Engineer: A tryptophan on a helix marks this site on an HTH gntR-type domain-containing protein from Clostridia. The binder is a nanobody.

Target: MLRGDESVPEVKDKIVKADSRNEIYNFLRNQILSLAIEPGEMLSENSLSSQMSVSRALVRDALARLIEEGYIVVYPQRGTVVTMIDPERIKQSVHTHIVLEQAVIEEICRQGLTPEQREALEQTLAKQKEITGDNEVLELLAADEHLRYLLSTFCGKEHIWNYFRTMDCDLMRVNYLQYSTFNFKVYMSSLTRWEHTQVEGRLLVDNIMRGDAEAASLICSNHFNTILWNMDTLQGIYPQFFSR

Starting design: EVQLVESGGGVVQPGGSLRLSCAASGFTFSNSINYWYRQAAGIERELIASIDPNGLTHYVKSVKGRFTISRDNSENTMYLQMNSLRAEDTGLYYCAKAVITPVPGIPFGYSPTYYWGQGTLVTVSS

Predicted complex (target, then binder):
Amino acid sequence: MLRGDESVPEVKDKIVKADSRNEIYNFLRNQILSLAIEPGEMLSENSLSSQMSVSRALVRDALARLIEEGYIVVYPQRGTVVTMIDPERIKQSVHTHIVLEQAVIEEICRQGLTPEQREALEQTLAKQKEITGDNEVLELLAADEHLRYLLSTFCGKEHIWNYFRTMDCDLMRVNYLQYSTFNFKVYMSSLTRWEHTQVEGRLLVDNIMRGDAEAASLICSNHFNTILWNMDTLQGIYPQFFSR
Amino acid sequence: EVQLVESGGGVVQPGGSLRLSCAASGFTFSNSINYWYRQAAGIERELIASIDPNGLTHYVKSVKGRFTISRDNSENTMYLQMNSLRAEDTGLYYCAKAVITPVPGIPFGYSPTYYWGQGTLVTVSS
Repeated sequence: MLRGDESVPEVKDKIVKADSRNEIYNFLRNQILSLAIEPGEMLSENSLSSQMSVSRALVRDALARLIEEGYIVVYPQRGTVVTMIDPERIKQSVHTHIVLEQAVIEEICRQGLTPEQREALEQTLAKQKEITGDNEVLELLAADEHLRYLLSTFCGKEHIWNYFRTMDCDLMRVNYLQYSTFNFKVYMSSLTRWEHTQVEGRLLVDNIMRGDAEAASLICSNHFNTILWNMDTLQGIYPQFFSR
Repeated sequence: EVQLVESGGGVVQPGGSLRLSCAASGFTFSNSINYWYRQAAGIERELIASIDPNGLTHYVKSVKGRFTISRDNSENTMYLQMNSLRAEDTGLYYCAKAVITPVPGIPFGYSPTYYWGQGTLVTVSS
């Protein structure tokens, strides 16, 4: 499926249903993550309300959440604009993730996992394995987010996860571009970038379950450092999406 | 070695249309991103349109709605359909291609190689 037009976001004929506040937010976030609504694009509360057949108040609530998460900024006299992807912010996000996630890993390995926590990780990996990547990059991102969210919750750090959501807007869009752009097999492994991420997830969980914090921490840092390498390449490929 | 050759430039009246072509020759591998740039006299070259391996397109504001980038992978050719041309669209139009390959020694790291055409002139004047 080819991407839609630009000046006004193309709504794919989906009408938001029950729990419309969260569904409006998730829909708009996914349009921004997938670059269907591009960095620098202007949004209109009235236009979105009309296109989605929902009240302006519900749209406003969703936009406020996107502003808080850094996907959107409001300029006086210019309006509401999707933020440009900022490479420096990504570098800081990656550094923050490595430091905090390694601390989470160390705490989990020290505590050990309960049987319920082990089962939750296995269920998450099983669901990840079922995602084939066939036109479903957004599902790949959501699955990766969920795995990392669970790890934070196991050591009582779910509030740190909320802070990640306020700083990760650029990182999430670069991840989308990474998975969608580098969708081909590499070398002797015969894996795509996403398929490699699934292997990483399995290895991460296995090492956490063994209590091997050093191995798990290395897997974590390699995951994020590969994103930084590919971000430099993606910035060159899609200069129109990045600030500077 | 990959070479890009533009064609289709010429002189056209305001409001007219032109279709530019960019043919690639030589062997190419893997995914690529295709670009059209333009350069007016005394100004730096600017990106005006792009299309990635998944069909994601981008246009600079001044041409959005008037220009359409497309490609025919079976012919290794890219196109720029230019409608409603204006005097300010006058310039030298370049196609470019970023060919993406894996980097040996960096697992799942990628690097681009850029190729440029020599340009085709478009003049919009009465």

Analyst: Everything said about binding comes from predicted interfaces, so structures and outcomes alike are computed, not measured. Numbering runs sequentially along each chain, without an antibody scheme.

Engineer: What does S50Q+Y110N do in the first round?

Analyst: Predicted affinity falls sharply. Binder S50, in CDR2, only grazes target Q240, but Y110, in CDR3, lies against target F182, F184 and V186 while its backbone hydrogen-bonds to W229, N230 and T233. The variant cannot be placed reliably. Losing the ring is a plausible cause, though neither substitution is isolated.

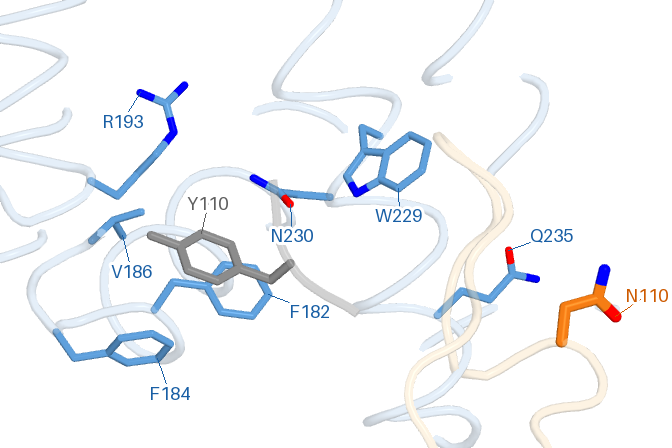
Y110N laid onto the earlier pose, old side chain gray and new orange, with target residues including F182, F184 and V186 in blue. These views use one predicted model apiece and draw its polar contacts as dashes; the discussion ignores those that don't recur across predictions.

Engineer: Back on the starting design, what about F108H+Y110Q?

Analyst: It ranks far lower. Binder F108 originally rests against target L191, T192, R193 and H196. With both CDR3 positions made more polar, no dependable pose emerges, perhaps because hydrophobic contact is lost.

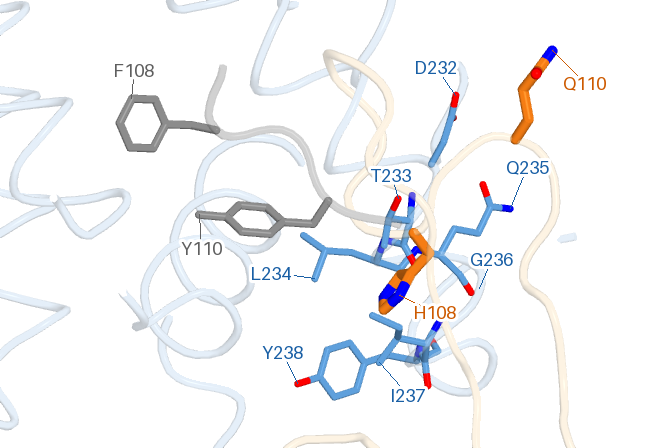
F108H+Y110Q laid onto the earlier pose, with target residues D232 through Y238.

Engineer: And G109E?

Analyst: Predicted binding is about unchanged, so the start remains the running best. Glutamate leans on target W229, which glycine only brushes, but binder V103 loses that same tryptophan. These and other gains and losses may cancel.

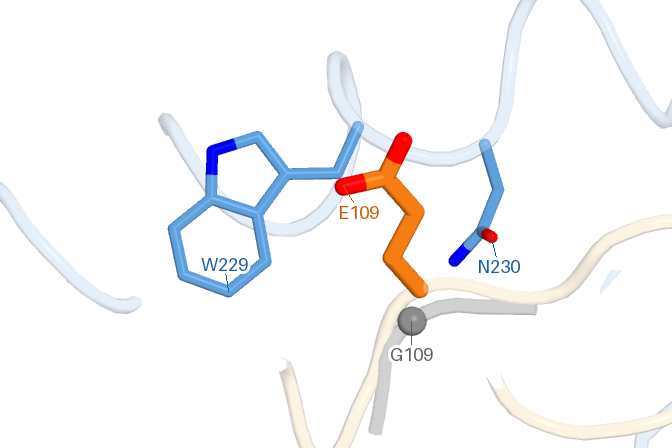
G109E with target W229 and N230.

Engineer: How does P107L+Y114P fare?

Analyst: It is predicted to bind far more weakly. In CDR3, P107 hardly reaches target T226, while Y114 hydrogen-bonds to the backbone of target G236. Proline cannot supply that bond and may distort the loop, but without a trustworthy pose the cause stays uncertain.

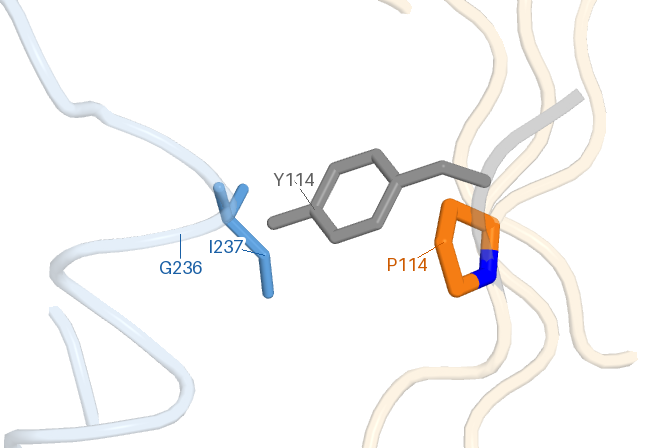
Y114P with target G236 and I237.

Engineer: What happens with I106R+Y110R?

Analyst: The pair is predicted to weaken binding greatly. Binder I106 normally sits against target W229, and Y110 against the target's phenylalanines. Two charged side chains probably suit those surfaces poorly, though the variant has no reliable placement to inspect.

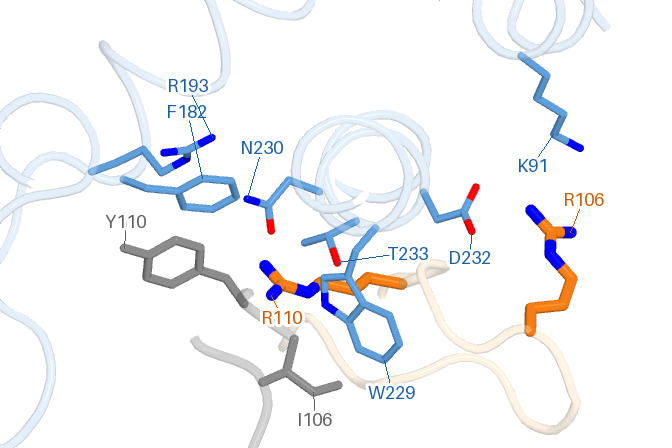
I106R+Y110R laid onto the earlier pose, with target residues including F182, R193 and W229.

Engineer: And S50F+S111R?

Analyst: It ranks about level and is not kept. Binder F50 reaches target Y238, Q240 and F241, while position 111 still only skims target T233. Losses elsewhere, including binder N54's hydrogen bond to the target S180 backbone, may offset the added packing.

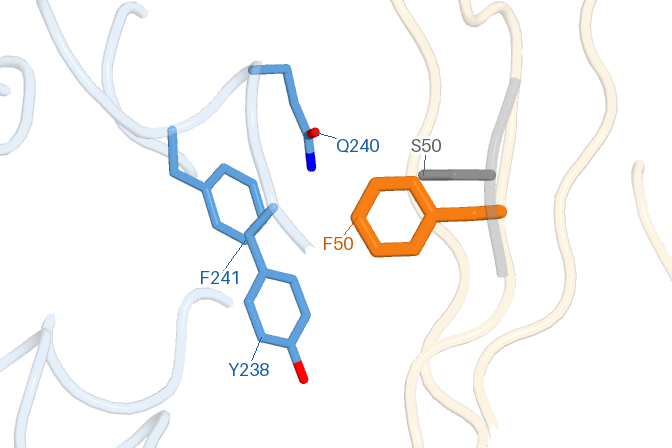
S50F with target Y238, Q240 and F241.

Engineer: What does F108G do?

Analyst: Predicted affinity rises, making this the running best. The ring's packing disappears, but the glycine backbone keeps the bond to target N230 and adds one to H196. Binder Y110 now lies against target R193 and hydrogen-bonds to the backbones of L191 and R193. Removing the ring seems to let CDR3 settle more closely.

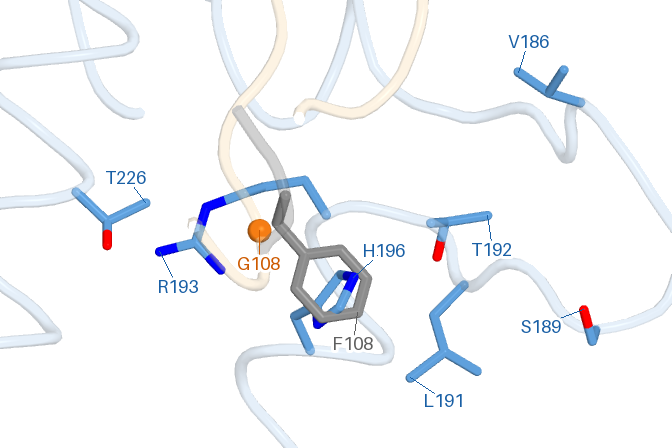
F108G with target residues including L191, T192, R193 and H196.

Engineer: Building on that, Y35I+G108Q?

Analyst: It is predicted to bind worse. Binder Y35, in CDR1, touches target I237 and hydrogen-bonds to its backbone, whereas isoleucine makes no lasting contact. Q108 gains a bond to target R193 and packs against it and H196. Either the lost tyrosine or the added bulk at 108 could be responsible.

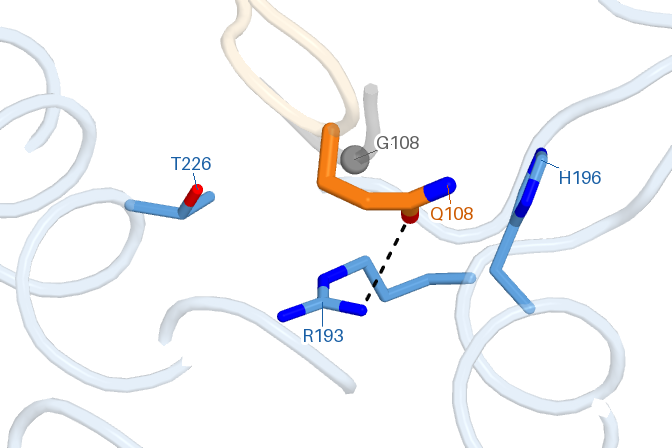
G108Q with target R193, H196 and T226.

Engineer: What about Y110F alone?

Analyst: Predicted affinity holds roughly steady, and tyrosine stays. Phenylalanine gives up the hydroxyl's bonds to target L191 and R193, yet retains the packing against F182 and R193 and the bonds from its own backbone. The hydroxyl therefore looks dispensable, and its bonds probably do not explain the gain from F108G.

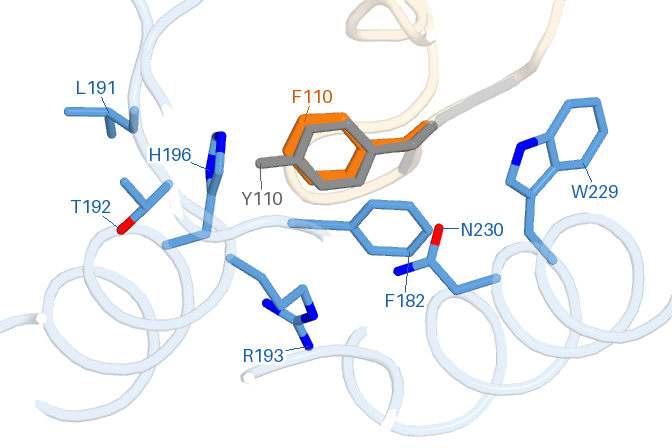
Y110F with target residues including F182, L191 and R193.

Engineer: How does the round with I33L+G109R go?

Analyst: The design is predicted to bind more tightly, and both substitutions carry forward. In CDR1, L33 keeps target I237 and adds Y238. Binder R109 stretches along target T226 and W229 and hydrogen-bonds to N222 and T226, although binder I106 leaves W229. Arginine offers a long stem for packing and a polar tip, but either substitution could supply the gain.

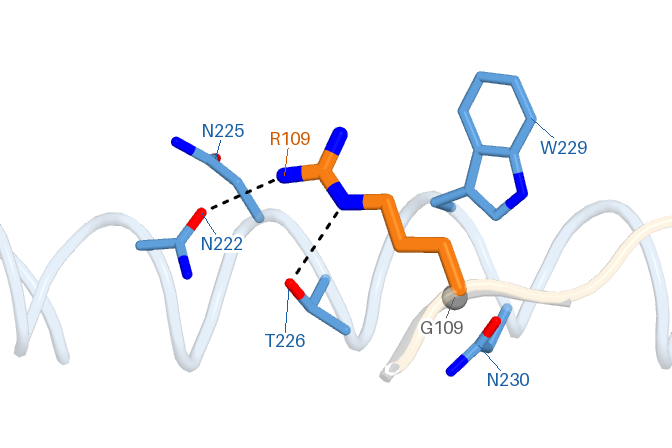
G109R with target residues including N222, T226 and W229.

Engineer: And G108S on that design?

Analyst: It ranks far lower. Serine keeps the backbone bond to target N230 and touches H196, while over in CDR2, D52 loses both its hydrogen bond and its packing with target Y238. The local contacts do not explain so large a drop. Glycine may permit a backbone shape that serine disfavors.

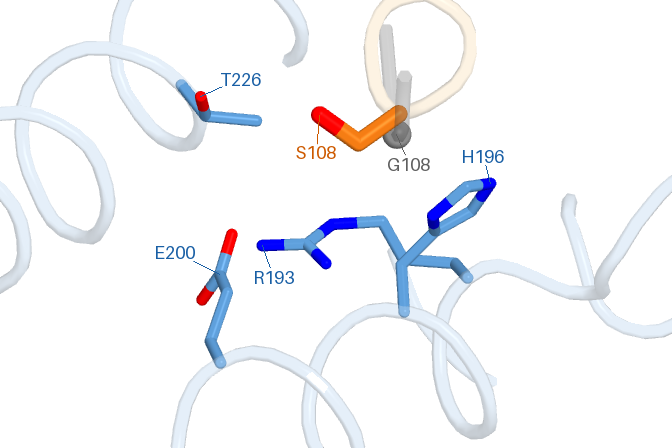
G108S with target R193, H196, E200 and T226.

Engineer: What comes of P102M+R109G?

Analyst: Predicted affinity falls steeply. Binder position 102, in CDR3, trades target V186 for S189, and G109 surrenders arginine's bonds and packing. The pose shifts, breaking the bonds from binder Y35 and D52 to target I237 and Y238. Removing a proline and adding a glycine may loosen the loop, but their effects cannot be separated.

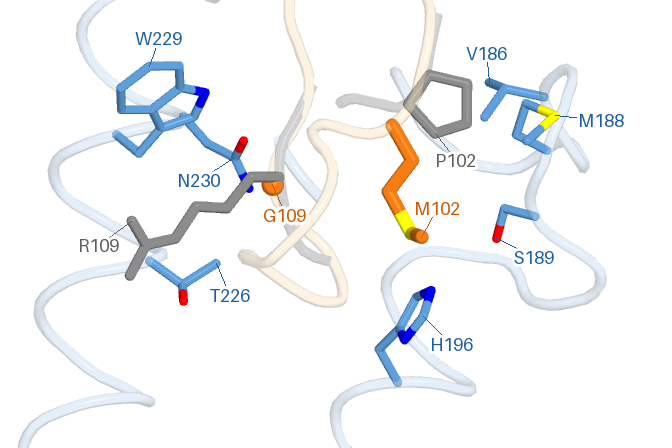
P102M+R109G with target residues including V186, S189, T226 and W229.

Engineer: And H58W+Y114F?

Analyst: It ranks higher and becomes the running best. In CDR2, W58 drops histidine's bond to target E38 but covers F241 as well as Q240. Binder F114 loses the bond to target G236 while staying against I237, and binder S50 gains a bond to target Q240. Broader aromatic packing may outweigh the lost bonds, though neither substitution is tested alone.

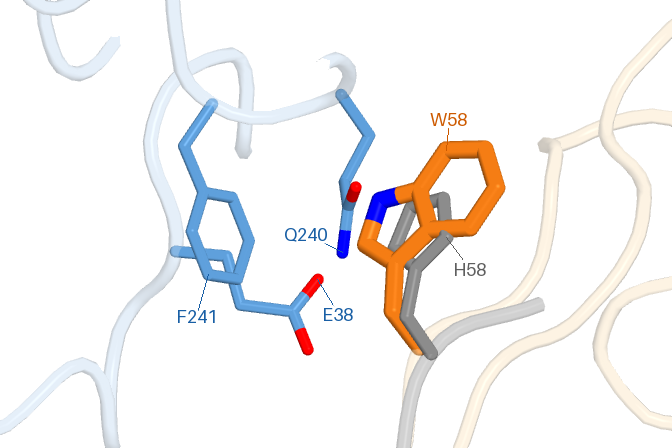
H58W with target E38, Q240 and F241.

Engineer: What does G108L do there?

Analyst: It is predicted to bind more weakly, so glycine stays. Leucine keeps the backbone bond to target N230 and adds packing against R193, H196 and T226. However, binder R109 stops packing against T226, and Y110 loses its bonds to target L191 and R193. Since those bonds appear dispensable, crowding or altered loop shape seems the likelier cause.

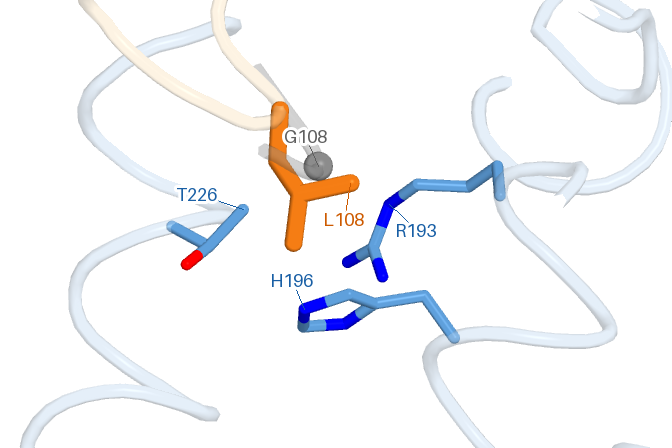
G108L with target R193, H196 and T226.

Engineer: Which design is best overall?

Analyst: The one carrying I33L+H58W+F108G+G109R+Y114F. It is predicted to bind far better than the start, with a confidently modelled interface.

Final design: EVQLVESGGGVVQPGGSLRLSCAASGFTFSNSLNYWYRQAAGIERELIASIDPNGLTWYVKSVKGRFTISRDNSENTMYLQMNSLRAEDTGLYYCAKAVITPVPGIPGRYSPTFYWGQGTLVTVSS

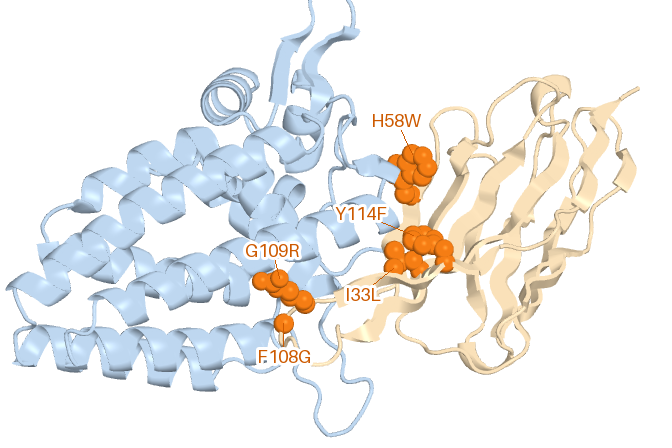
The whole final complex, target pale blue and binder pale orange, with side chains that differ from the start as orange spheres.

Engineer: So what does this target want from a binder?

Analyst: The predictions favor an aromatic ring at binder 110, tyrosine or phenylalanine, against target F182 and R193, with its backbone bonded to W229, N230 and T233. They favor glycine at 108, where phenylalanine, serine and leucine each rank lower despite offering more packing.

Along target I237 to F241, they favor hydrophobic and aromatic cover from binder L33, W58 and F114, alongside hydrogen bonds from Y35 and D52. Binder R109 suits the surface at target T226 and W229. The support for L33 with R109, and for W58 with F114, comes only in pairs.

They disfavor side chains at 108, and combinations that put a polar, nonaromatic residue at 110, introduce proline at 114, or remove Y35 or P102. Extra contacts alone, as with E109 or F50, need not raise predicted affinity.